Fitting a nanobody to a CHRD domain

How can a binder grip a stretch of beta strands where small and nonpolar side chains lie beside charged ones? Covering nonpolar surface is favourable, but a buried charge needs a partner. That is the problem posed by this CHRD domain-containing protein from Acidobacteriota. All structures and binding outcomes here come from computer prediction, not experiment.

Target sequence: MLPSVAGLAVAALGLTAAGGHLAAQARTYAARLSPVPITVAMQDTVAGQGAATASLTGSTLTIEGTFEGLKSAATVARLHLAPRGVRGPAIGDLTVARATSGVVRGAVDLTDRQRQALEKSALYIQIHSEKAPDGNLWGWLVPQEVTR

Starting nanobody: QVQLQESGGGLVQAGGSLRLSCAASGGTDSSLAAGWFRQAPGKEREFVAASRWVSGSTYYADSVRGRFTISRDNAKNTVYLEMNSLKPEDTAVYYCAATNRLSRVLSPPSTYNFWGQGTQVTVSS

Backbone model:
Amino acid sequence: MLPSVAGLAVAALGLTAAGGHLAAQARTYAARLSPVPITVAMQDTVAGQGAATASLTGSTLTIEGTFEGLKSAATVARLHLAPRGVRGPAIGDLTVARATSGVVRGAVDLTDRQRQALEKSALYIQIHSEKAPDGNLWGWLVPQEVTR
Amino acid sequence: QVQLQESGGGLVQAGGSLRLSCAASGGTDSSLAAGWFRQAPGKEREFVAASRWVSGSTYYADSVRGRFTISRDNAKNTVYLEMNSLKPEDTAVYYCAATNRLSRVLSPPSTYNFWGQGTQVTVSS
């Protein structure tokens, strides 16, 4: 039995001053990308998983993520506004690798209202694919806690 | 598959400058970060600089901070390393690297899964 917590005093933030990725945690967000809700008939077309992180600087939200395990190649990815678990309108386009695994990334300039929605965990990423054109993976961006 | 090709290496006198280029081809939408590493004879490959693709955030090893600048040209899919105030200890083979992995730390070589073949930089006294 180990307390292994010994110190992630990675406060060792001895980090590069100029380009540190040590944004305040209220300005960083993470999402798990999971299959959209499906019927039994969709089991062969909607699958996979992914993860993303996002960083807000001023009004610009930058997003970096990965996905894997799709049943067909990804086609488009978008940022959407809606409460968790509810579908909503697209508010920005993202670039996605046109494959069953790869990278999703992009930047979206947010209005004040959209920034408020982000702080309420009401923005989600959705990836679409050839055989799941209405949506394949989705996930809400939630604030990352301070440990940095 | 992503291929990386470095250019711009050569011989330069101490105090001089060089600009390295790293052209990427074959999979331009598959990278999250790019960086530069170097390896001197008898030493392990070490981190020099990195840049995140989307945010543009940059990171430097302490030994080069203030002298080297990483930048990129998205239209040309090219990453640059501007090296100023060069010292003999900067002599090494410089490697361009890129990654499609989501990582909070860009300095470990293991973060990168695409590598160029390297370009020699020699700084004479």

Numbering runs sequentially along each chain. In the starting model, the binder's CDR1 loop lies against target E64, V103 and R105. In CDR2, binder R52 forms a salt bridge with target E64, while CDR3 reaches the strands around target A51 and G65. Every substitution is in the binder and is made on the running best, initially this design. Only a candidate that improves on it is carried forward.

What happens with V54→Y and N100→S? The pair is predicted to weaken binding greatly. V54 in CDR2 rests on target T62, E64, R105 and G106, while N100 in CDR3 only grazes target T66 and V103. The candidate has no reliable pose, so its new contacts are unknown. Tyrosine may fit the valine's place poorly, but either change could be responsible.

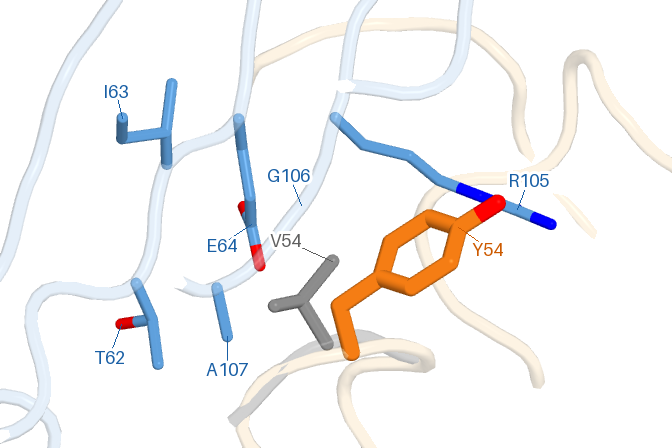
V54→Y laid onto the earlier pose near target T62, E64 and R105, with the old side chain gray, the new one orange and target residues blue. The close-ups each come from a single predicted structure, whose polar contacts are dashed; the description keeps to bonds found in a majority of the models.

How do T28→V and S31→I fare? Predicted binding is much weaker. Both original CDR1 residues hydrogen-bond to target R105 through their backbones, which valine and isoleucine could also do. The contacts therefore do not explain why the candidate cannot be placed with confidence.

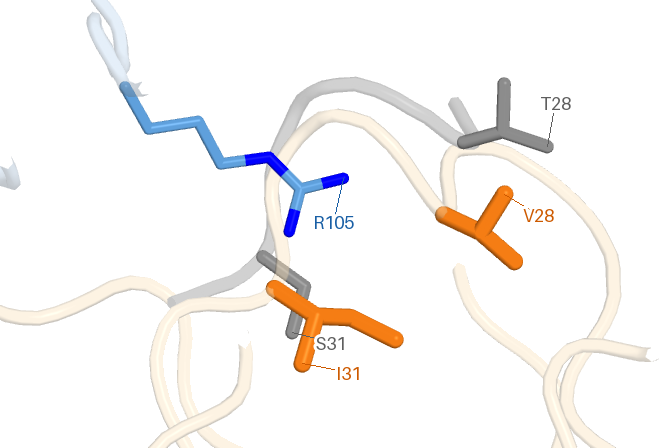
T28→V and S31→I beside target R105.

What about V54→Y with L102→I? This is predicted to weaken binding sharply, leaving no dependable pose. L102 in CDR3 lies across target A51, A52, E64 and G65. Isoleucine is just as nonpolar but branches nearer the backbone, which might spoil that fit, though the tyrosine could also account for the result.

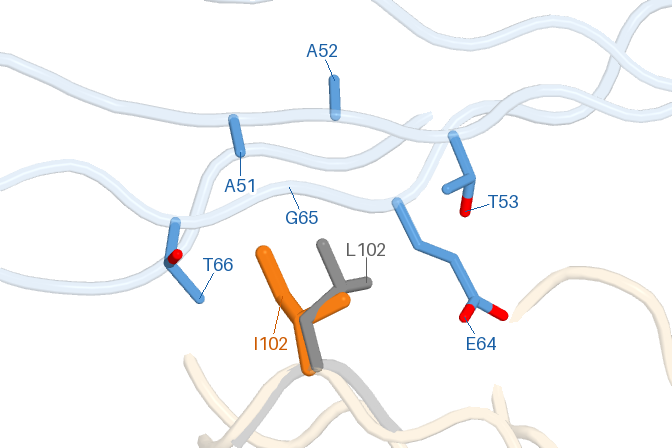
L102→I laid onto the earlier pose near target A51, A52, E64 and G65.

What comes of D29→V and W53→Y? A large loss of binding is predicted, and the pose becomes uncertain. D29 in CDR1 brushes target T95 through R98, V103 and R105, and W53 in CDR2 leans on target R105. Removing an acid near arginines or shrinking the ring against one could each be costly.

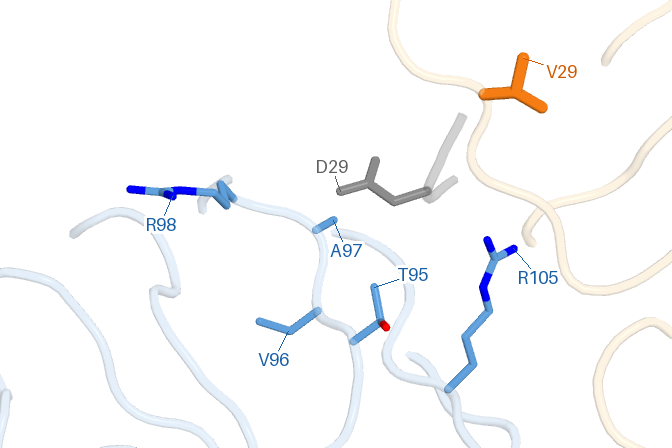
D29→V laid onto the earlier pose near target A97, R98 and R105.

And D29→F with V54→S? These are predicted to weaken binding greatly, with no settled pose. Phenylalanine puts bulk where the acid makes only light contact, and serine offers less nonpolar surface than valine to target T62 and G106. Their effects cannot be separated.

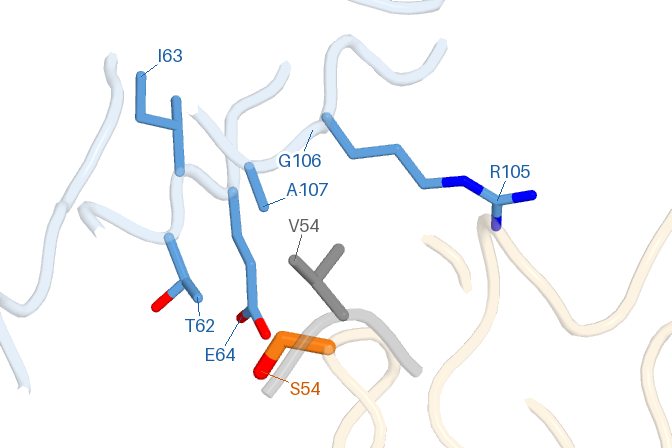
V54→S laid onto the earlier pose near target T62, R105 and G106.

How does S31→I do alongside L102→F? Modelled binding weakens severely, and no placement is trustworthy. Isoleucine need not break the backbone bond to target R105. A rigid ring may follow target A51, A52 and G65 less well than leucine does, but that change is not tested alone.

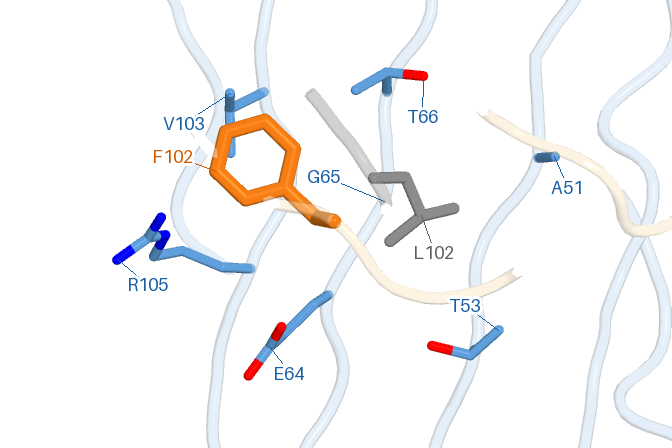
L102→F near target A51, E64 and G65.

What do N100→P and R104→K do in CDR3? They are predicted to weaken binding by a wide margin, leaving the pose unresolved. N100 scarcely meets the target and R104 has no lasting contact, so the interface gives little explanation. Proline might alter the loop that presents binder L102.

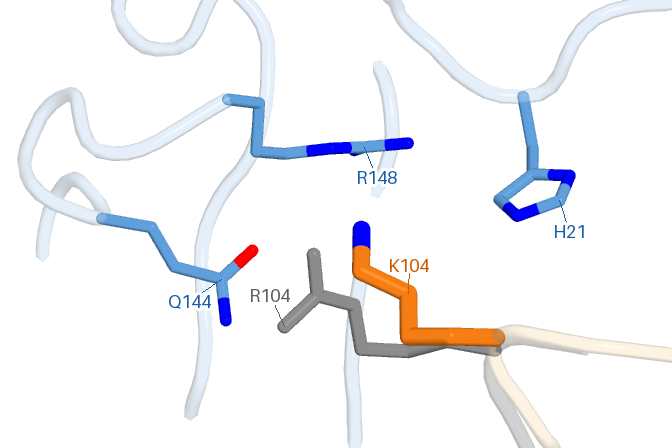
R104→K laid onto the earlier pose near target H21, Q144 and R148.

Where do L32→E and L102→N lead? To far weaker predicted binding, without a credible pose. L32 in CDR1 sits against target E64, V103 and R105, and L102 covers the neighbouring patch. Both nonpolar contacts become polar, and the new glutamate could be repelled by target E64.

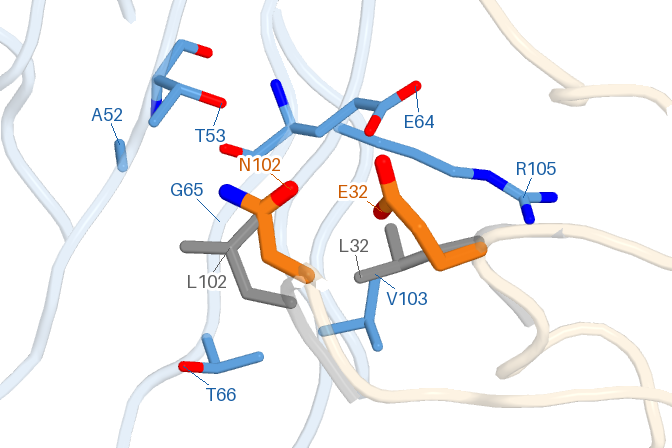
L32→E and L102→N laid onto the earlier pose near target E64, G65, V103 and R105.

What follows from D29→G and L102→D? Binding is predicted to weaken greatly, and the model finds no firm placement. Glycine may loosen CDR1, while aspartate trades leucine's packing for a negative charge beside target E64.

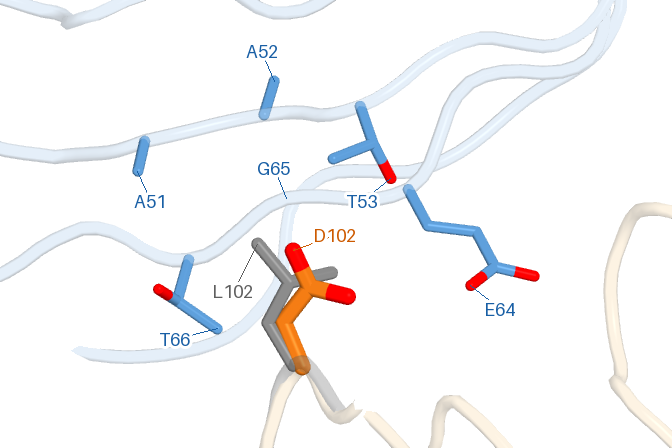
L102→D laid onto the earlier pose near target A51, A52 and E64.

What is the effect of S30→Q and S31→I? The pair is predicted to strengthen binding and becomes the running best. S30 in CDR1 only skims target V103, whereas Q30 packs against target A97 and V103 and hydrogen-bonds to the V103 backbone. I31 keeps its backbone bond to target R105, and binder D29 gains one. Glutamine's reach and polar tip plausibly help, although neither substitution is isolated.

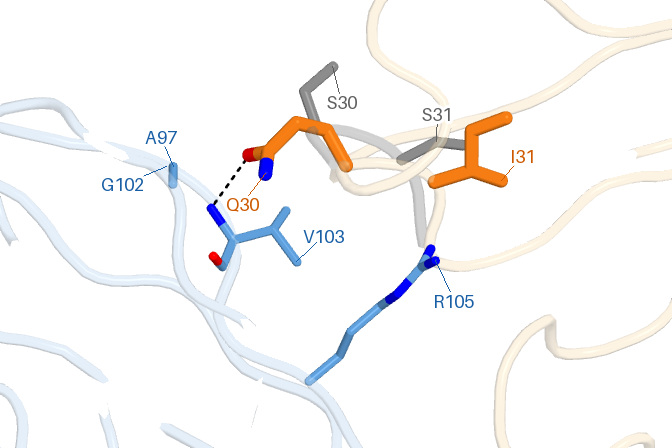
S30→Q and S31→I near target A97, V103 and R105.

How do V54→W and S55→G compare? They are predicted to weaken binding steeply, with no reliable pose. V54 now rests on target T62, R105 and G106, and its CDR2 neighbour S55 on target T62. Tryptophan may be too large, and glycine removes a contacting side chain.

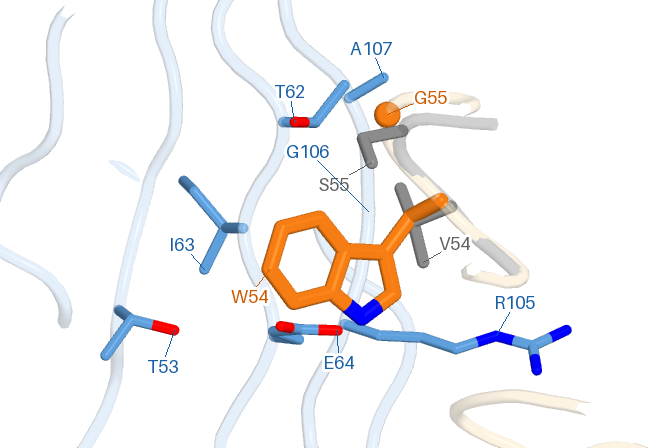
V54→W and S55→G laid onto the earlier pose near target T62, R105 and G106.

What about V54→I with L102→E? Predicted binding becomes much weaker and the placement doubtful. Isoleucine adds only one carbon against target T62 and G106. Glutamate beside target E64 is the more obvious chemical mismatch, but the pairing cannot prove it is the cause.

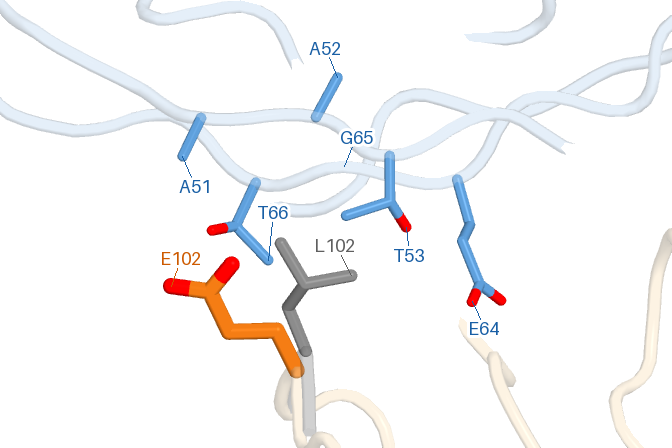
L102→E laid onto the earlier pose near target A51, E64 and G65.

How do Q30→L and S55→G turn out? The combination is predicted to weaken binding greatly, and no clear pose emerges. Leucine could cover target A97 and V103, but its side chain cannot make glutamine's hydrogen bond. Losing serine's contact with target T62 may also matter.

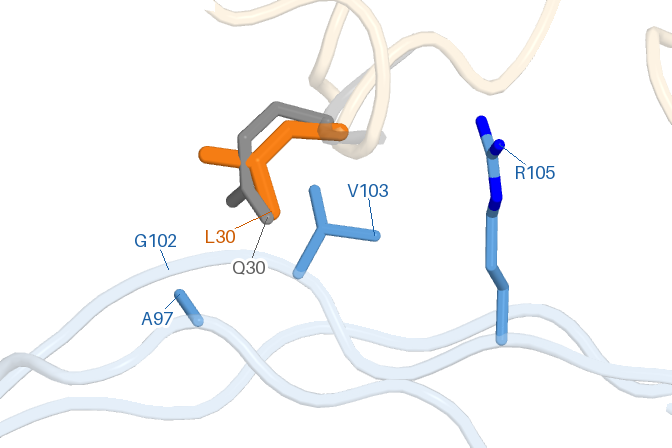
Q30→L laid onto the earlier pose near target A97 and V103.

What happens with Y59→N and N100→S? A large weakening of binding is predicted. Position 59 in CDR2 has no steady target contact before or after, and S100 loses asparagine's faint touch on target T66 and V103. The pose shifts, costing binder D29 its bond to target R105 and binder Q30 its packing on target V103. The effect appears indirect, perhaps through loop shape.

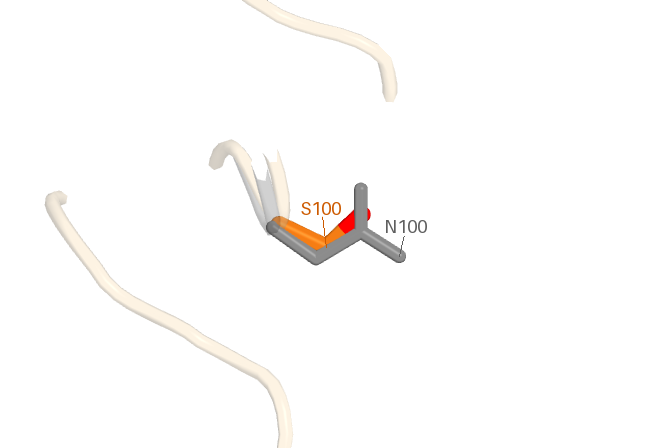
N100→S with the old binder laid onto the new pose, and no target residue close enough to draw.

What results from T28→V and S57→K? They are predicted to strengthen binding, making this the running best. V28 retains the backbone bond to target R105, and position 57 in CDR2 has no steady contact as serine or lysine. The pose shifts, but the contacts do not explain the gain. V28 and I31, unfavourable as a pair in the starting design, now coexist, so context evidently matters.

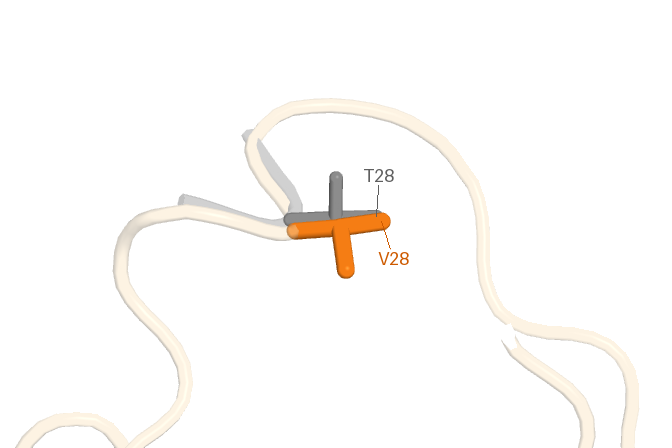
T28→V, with no target residue close enough to draw.

And V54→T with S55→D? These are predicted to weaken binding sharply, with no convincing pose. Threonine keeps valine's shape but brings a hydroxyl to target T62, R105 and G106. Aspartate adds a charge against target T62, not far from target E64. Either could disturb the contact.

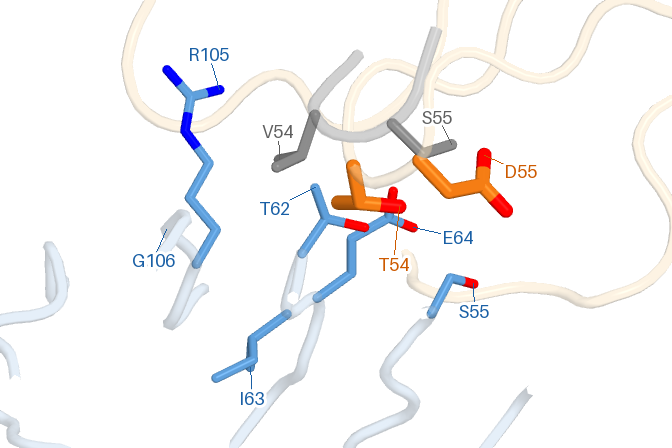
V54→T and S55→D laid onto the earlier pose near target T62, E64 and R105.

The best design overall carries T28→V, S30→Q, S31→I and S57→K. It is predicted to bind far more strongly than the start, with moderate confidence in its interface.

Final nanobody: QVQLQESGGGLVQAGGSLRLSCAASGGVDQILAAGWFRQAPGKEREFVAASRWVSGKTYYADSVRGRFTISRDNAKNTVYLEMNSLKPEDTAVYYCAATNRLSRVLSPPSTYNFWGQGTQVTVSS

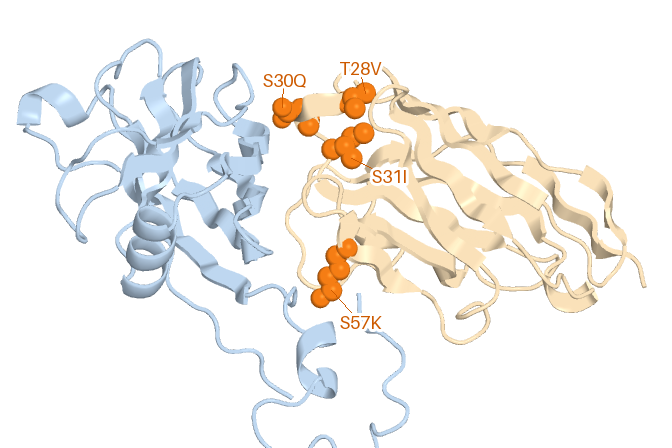
The final complex, with the target pale blue, the binder pale orange and the side chains that differ from the start as orange spheres.

For this target, the predictions favor a CDR1 whose backbone at 28, 29 and 31 bonds to target R105, with a glutamine at 30 that packs on target A97 and V103 and bonds to the V103 backbone. They favor keeping binder R52 paired with target E64, L32 against target V103 and R105, compact V54 and small S55 at target T62, and L102 over target A51, A52 and G65. Candidates that replace binder D29, V54, S55, N100 or L102 all have much weaker predicted binding, so such changes are best avoided, especially acids near target E64 and large rings at binder 54. Because every substitution comes with a partner, these preferences remain inferences.